The starting design was an 83-residue minibinder that laid two helices against a DNA-binding response regulator from Bacillaceae, possibly a single domain of that protein.

Target: MGKRILVAEDEVRISHLLKMYLERETYTVELVADGELALKKALSESFDLIILDILMPGRDGFSVLEEVRKTKTTPVIMLSAKGESQDLKRGEELGANEYILKPFSPRDVVTKINALLS

Starting design: RRRRRRRRRLIAQLNEEIFDLRDPFVDLLKQGQTAKADLEFKAFIDYNYDIIKDDDDDDDVKKLKKKLKEQEKLFKKAKKEYA

Predicted structure:
């Protein structure tokens, strides 16, 4: 039962950290560092969950989420450096399932993913 | 302040996480996956140092710094042995 997770994050330190922790939970992880590629893969491939940074080159995470939600209900966790209520509300309105502030505990991220995919 | 309290909780969590980590990077080296081990170790180390880089030297910060230095020494030694 290998679940596939797409991680859309342009900061290499963060994306590799997430991949390391998630692979130890037996998830298969694919990394993208660009919002247009994130959207392309999210629409053309089958993922069980998407981790989506808000600020990325090309297309921002809210725009990716909006497009994905036109056709898919895949669980989405947003990563954000800002904890403002308007960003949380926007993510919720666009259909995000969870919202995680940076910097974060990688174990907390794993716990949220396990809960969403359990 | 809320930001400072949240950050102290994060540092305490990282201290717990690093203590519970086995040597996953050494296991990669033993499997011949040296490039992957380097990438993962660098991501792990850089993330933790970035969190505490501008911090006061309270007990949890000093503790995490010491653990990170120990992990760096262990990884360097393992690379010489297995890579």
């Amino acid at each position: 039962m290998g679940k596939r997770i797409l991680v859309a994050e342009d900061e290499v330190r963060i994306s590799h950290l997430l991949k390391m922790y998630l692979e130890r939970e037996t998830y298969t992880v694919e990394l993208v560092a660009d919002g247009e590629l994130a959207l392309k893969k999210a629409l053309s491939e089958s993922f069980d969950l998407i981790i989506l940074d808000i600020l990325m080159p090309g297309r921002d995470g809210f725009s990716v989420l909006e497009e994905v939600r036109k056709t898919k209900t895949t669980p989405v966790i947003m990563l954000s450096a800002k904890g403002e209520s308007q960003d949380l509300k926007r993510g919720e309105e666009l259909g995000a399932n969870e919202y995680i502030l940076k910097p974060f505990s990688p174990r907390d991220v794993v716990t949220k993913i396990n809960a969403l995919l359990s | 302040r809320r930001r400072r309290r949240r950050r102290r909780r994060l540092i305490a969590q990282l201290n717990e996480e690093i203590f519970d980590l086995r040597d996953p990077f050494v296991d990669l080296l033993k499997q011949g996956q040296t490039a992957k081990a380097d990438l993962e170790f660098k991501a792990f180390i850089d993330y933790n140092y970035d969190i505490i880089k501008d911090d006061d030297d309270d007990d949890d910060v000093k503790k995490l710094k010491k653990k990170l230095k120990e992990q760096e020494k262990l990884f360097k030694k393992a690379k010489k042995e297995y890579a």

The binder's first helix ran along the target's Leu101 and the loop from Pro103 to Ser105, reaching Arg107 and Asp108. Its second helix lay mainly against the target helix bearing Arg13, His16, Met20 and Glu23. All structures and effects described here were computed, with outcomes judged at the predicted interface, and none was measured. Each variant was built on and compared with the incumbent, the best design up to that point.

Changing binder glutamate 16 to proline was predicted to weaken binding greatly. Glu16 had no steady target contact, yet the variant could not be placed reliably. Proline lacks a backbone amide hydrogen and probably disrupted the first helix.

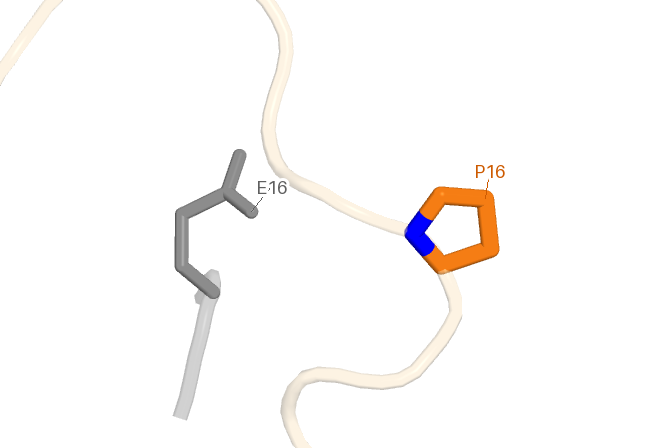
Binder glutamate 16 to proline, laid onto the earlier pose with no target residue near enough to draw; close-ups show old side chains in gray, new ones in orange and target residues in blue. Throughout, dashed lines are the polar contacts of just the one model drawn; the text goes by what most predictions agree on, which may be fewer bonds.

With binder leucine 10 changed to tryptophan, predicted affinity fell sharply. Leu10, in the first helix, had rested against the target's Pro103, Phe104 and Ser105. No dependable pose emerged with tryptophan, whose double ring may not have fitted against that loop.

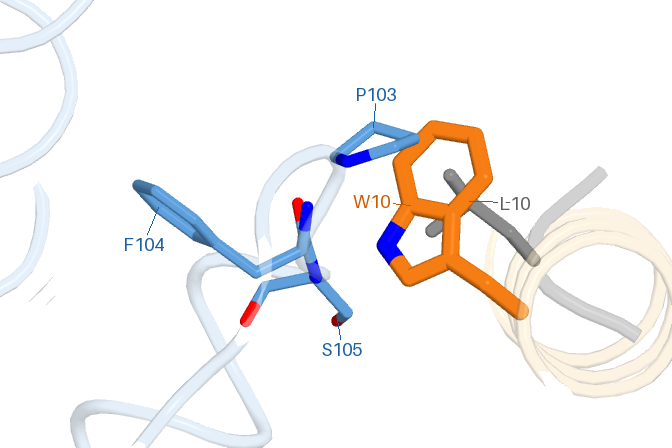
Binder leucine 10 to tryptophan, beside target Pro103, Phe104 and Ser105.

Changing binder leucine 10 to phenylalanine was also predicted to make binding far worse. The smaller ring likewise left the pose uncertain, suggesting that hydrophobicity alone could not replace leucine's shape.

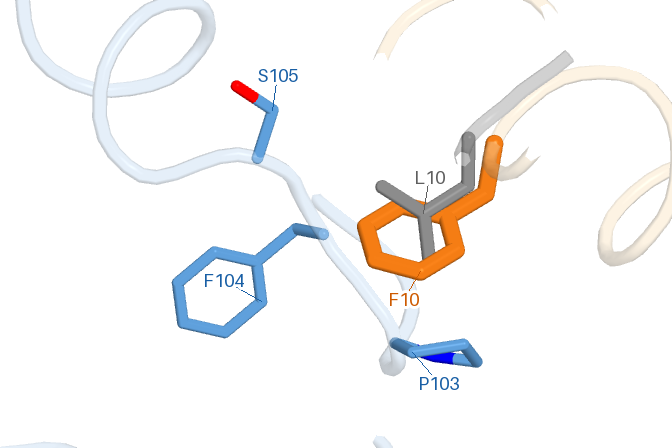
Binder leucine 10 to phenylalanine, beside target Pro103, Phe104 and Ser105.

Substituting binder glutamine 33 to glutamate left predicted affinity essentially unchanged, and the incumbent stayed. Neither side chain at this loop position touched the target consistently, so the added charge apparently had little to act on.

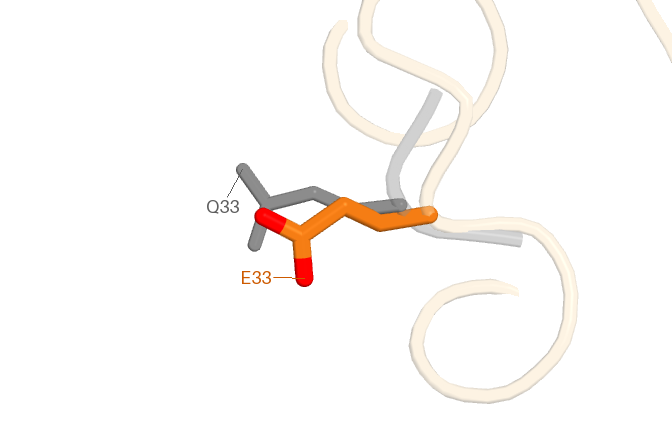
Binder glutamine 33 to glutamate, with no target residue near enough to draw.

Changing binder glutamate 17 to glutamine was expected to reduce affinity. From the first helix, Glu17 had hydrogen-bonded to target Ser105 and lain against target Arg107. The variant had no reliable pose, perhaps because the neutral amide lost the attraction to that arginine.

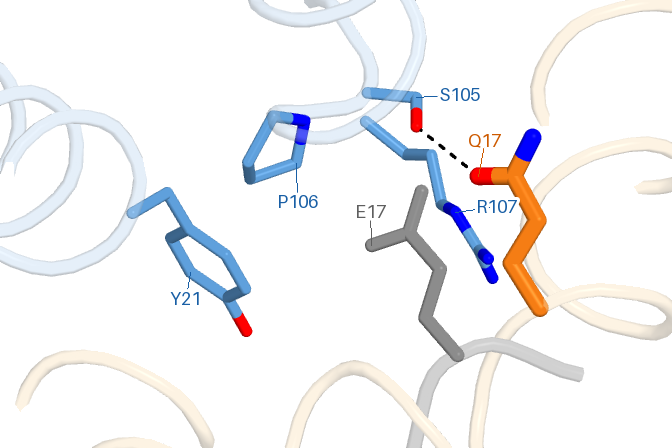
Binder glutamate 17 to glutamine, with target Tyr21, Ser105, Pro106 and Arg107.

Changing binder aspartate 46 to tryptophan made little difference to predicted binding and was not kept. This second-helix residue retained its contact with target Arg13 and added Ile14, while binder Tyr47 gained contact with target Phe104. However, binder Asp50 lost its packing and salt bridge with target Arg13, so gains and losses may have cancelled.

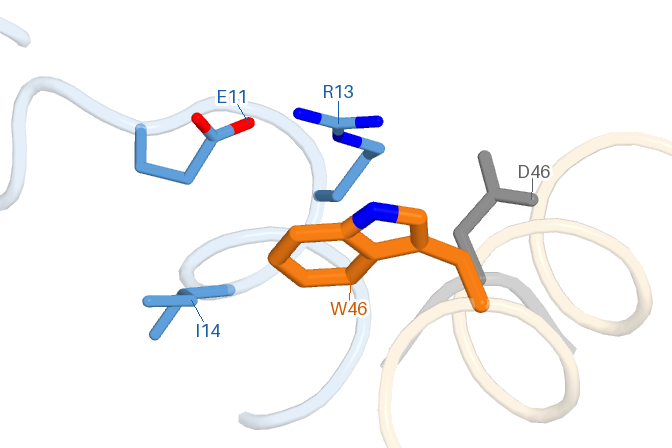
Binder aspartate 46 to tryptophan, with target Glu11, Arg13 and Ile14.

Substituting binder glutamate 40 to tyrosine was predicted to strengthen binding. Glu40, in the second helix, had touched target Met20 while sitting close to the like charge of target Glu23. Tyrosine kept the methionine contact and hydrogen-bonded to Glu23, plausibly turning a repulsion into an attraction. This variant became the incumbent.

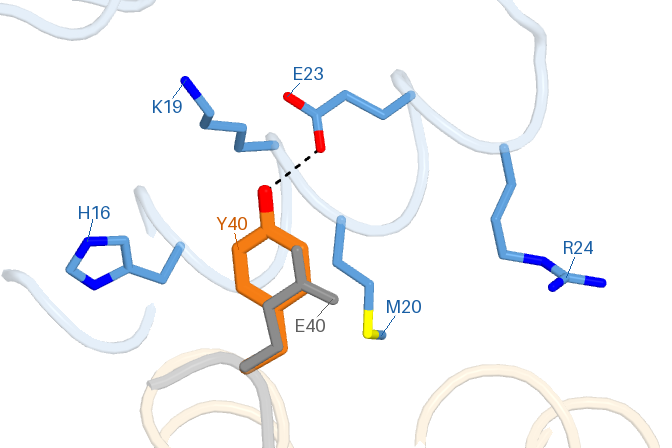
Binder glutamate 40 to tyrosine, with target His16, Lys19, Met20, Glu23 and Arg24.

Changing binder leucine 21 to isoleucine increased predicted affinity. In the incumbent, this first-helix leucine had leaned on target Tyr21, whereas isoleucine made no steady target contact, so the contacts did not explain the gain. Ile21 was carried forward alongside Tyr40.

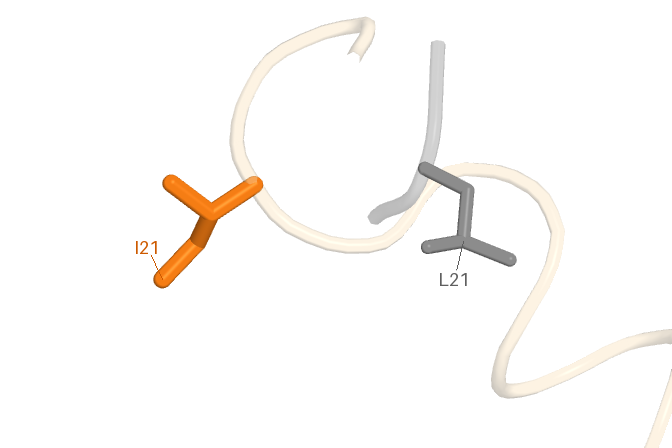
Binder leucine 21 to isoleucine, with the old binder laid onto the new pose and no target residue near enough to draw.

With binder arginine 6 changed to glutamate, the design was predicted to bind worse. Arg6, early in the first helix, had lain against target Leu101 and hydrogen-bonded to the backbone of target Leu101 and Pro103. Glutamate kept none of this, probably because it is shorter and cannot donate hydrogen bonds to backbone carbonyls.

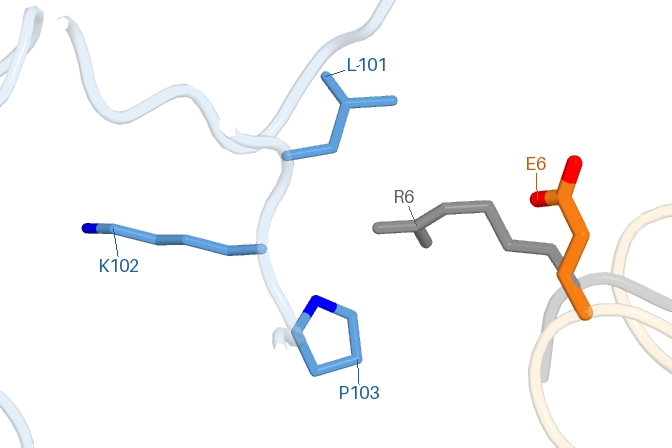
Binder arginine 6 to glutamate, with target Leu101, Lys102 and Pro103.

Changing binder glutamate 17 to glutamine, now in the incumbent carrying Ile21 and Tyr40, again decreased predicted affinity. Glutamine preserved the contacts with target Ser105 and Arg107 and removed a like charge near target Asp108, while binder Asp20 gained a backbone hydrogen bond with target Arg24. The decline despite these changes suggested that negative charge beside Arg107 mattered more.

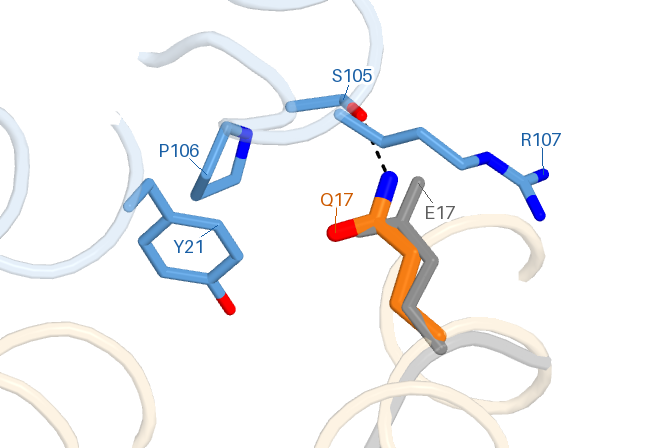
Binder glutamate 17 to glutamine in the updated incumbent, with target Tyr21, Ser105, Pro106 and Arg107.

Substituting binder arginine 6 to tyrosine left predicted binding about level, and arginine was retained. Tyrosine reproduced the packing against target Leu101 and both backbone hydrogen bonds. Together with the glutamate result, this suggested that reach and a hydrogen-bond donor counted for more than positive charge.

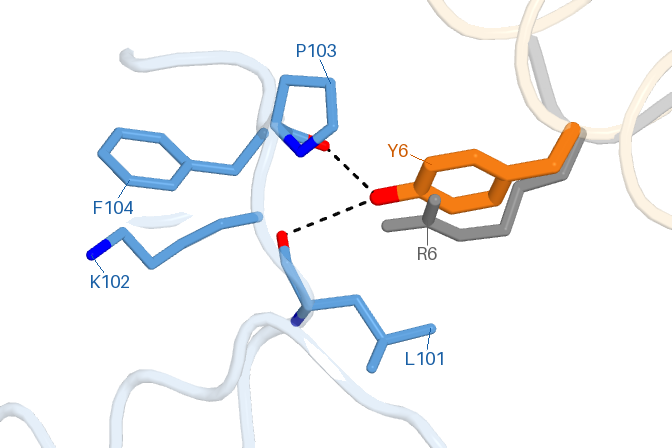
Binder arginine 6 to tyrosine, with target Leu101, Lys102, Pro103 and Phe104.

Changing binder glutamine 13 to serine was predicted to weaken binding. Gln13 had extended from the first helix across target Ser105 to hydrogen-bond with target Asp108. Serine only grazed Ser105 and was apparently too short for that bond. New contacts from binder Tyr40 to target His16 and from binder Tyr47 to target Pro106 did not compensate.

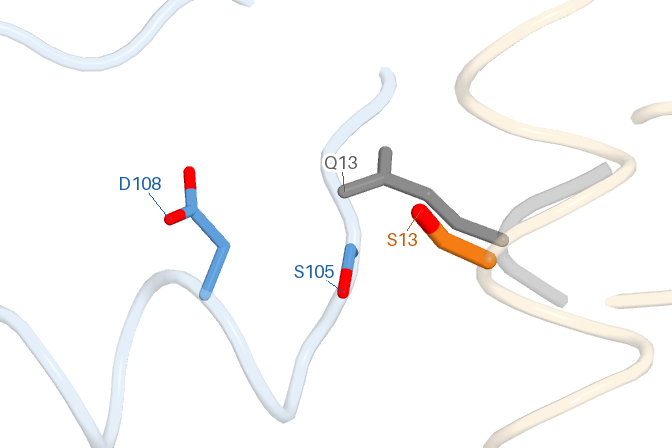
Binder glutamine 13 to serine, with target Ser105 and Asp108.

Changing binder tyrosine 40 to tryptophan was expected to reduce affinity greatly. Tryptophan touched target Met20 and Glu23 but lost the hydrogen bond to Glu23, and binder Tyr47 exchanged its contact with target Ile14 for Pro106. The site seemed to favor tyrosine's size and hydroxyl over a larger ring.

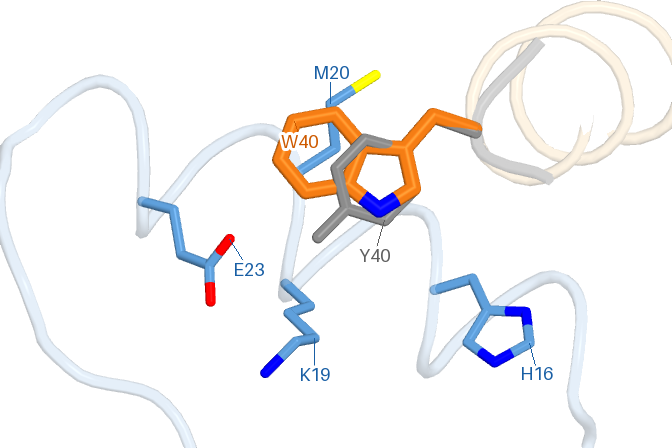
Binder tyrosine 40 to tryptophan, with target His16, Lys19, Met20 and Glu23.

With binder leucine 10 changed to methionine, predicted affinity dropped steeply. Methionine touched the same three target loop residues, and the only contact lost was between binder Ala43 and target His16, which hardly explained so large a fall. As with the aromatic substitutions, leucine's compact, branched shape may have been what was missing.

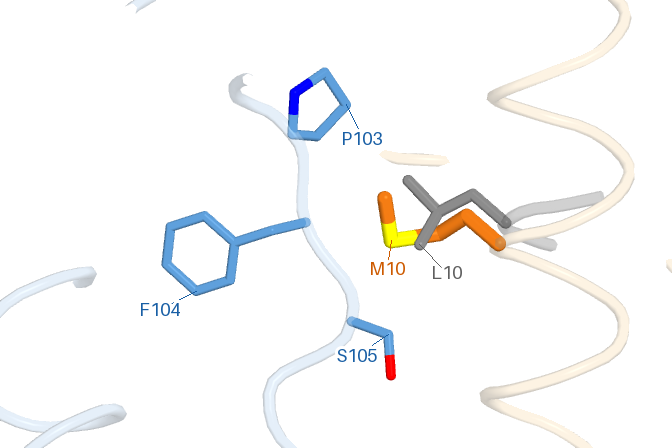
Binder leucine 10 to methionine, beside target Pro103, Phe104 and Ser105.

Substituting binder alanine 43 to aspartate was predicted to make binding much worse. Ala43, in the second helix, had nestled against target Arg13 and His16. Aspartate still touched Arg13 and hydrogen-bonded to His16, while binder Pro24 and Tyr40 gained contacts with target Met20 and His16, respectively. But binder Gln13 and Tyr40 lost their hydrogen bonds to target Asp108 and Glu23, and binder Tyr47 left target Ile14. A larger, charged group in this close spot probably shifted the interface.

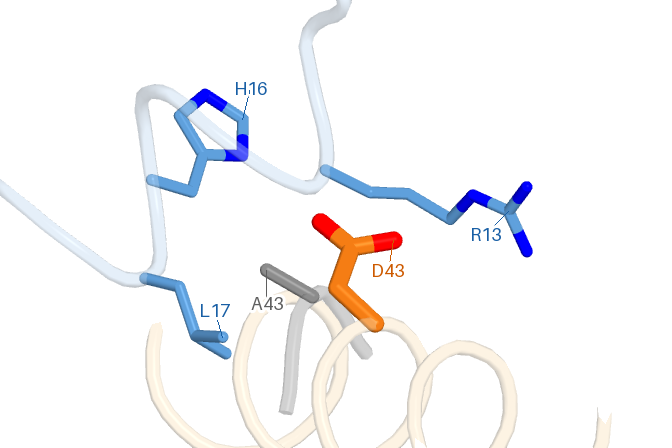
Binder alanine 43 to aspartate, with target Arg13, His16 and Leu17.

Changing binder proline 24 to tyrosine was expected to enhance affinity. Pro24, in the first helix, had touched only target Arg24, whereas tyrosine covered Met20 as well. Binder Ile21 now met both of those residues, and binder Asp20 gained a backbone hydrogen bond with target Arg24. Broader packing likely helped, and removing a helical proline may have contributed. The substitution was kept.

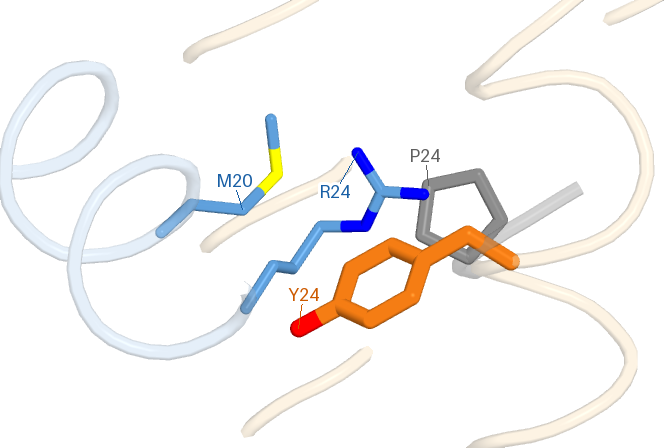
Binder proline 24 to tyrosine, with target Met20 and Arg24.

That variant was the best overall, combining Ile21, Tyr24 and Tyr40. It had a confidently modelled interface and was predicted to bind far better than the starting design.

Final design: RRRRRRRRRLIAQLNEEIFDIRDYFVDLLKQGQTAKADLYFKAFIDYNYDIIKDDDDDDDVKKLKKKLKEQEKLFKKAKKEYA

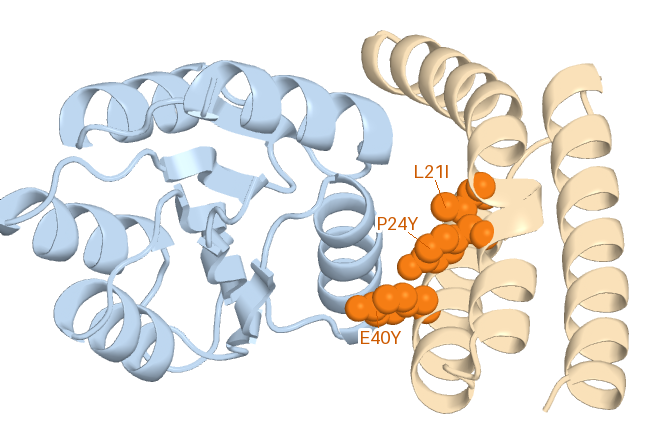
The final complex, with the target in pale blue, the binder in pale orange and side chains that differ from the start as orange spheres.

The predictions favored a binder that surrounded target Met20 with nonpolar and aromatic side chains: Ile21, Tyr24, Phe25, Tyr40 and Phe44. Tyrosine suited binder position 24, where it also met target Arg24, and position 40, where it could hydrogen-bond to target Glu23. Along the target's Leu101 to Asp108 stretch, they favored a long hydrogen-bond donor at binder position 6, leucine at 10, glutamine's reach at 13 and a negative charge at 17. Around target Arg13, small alanine was preferred to aspartate at binder position 43, while binder Tyr47 and Asp50 supplied packing and a salt bridge, though neither was varied directly.

The predictions disfavored proline at binder position 16, aromatic rings or methionine at 10, acidic side chains at 6, 40 or 43, and tryptophan at 40. Extra contacts did not raise predicted affinity when they came at the cost of existing hydrogen bonds or salt bridges.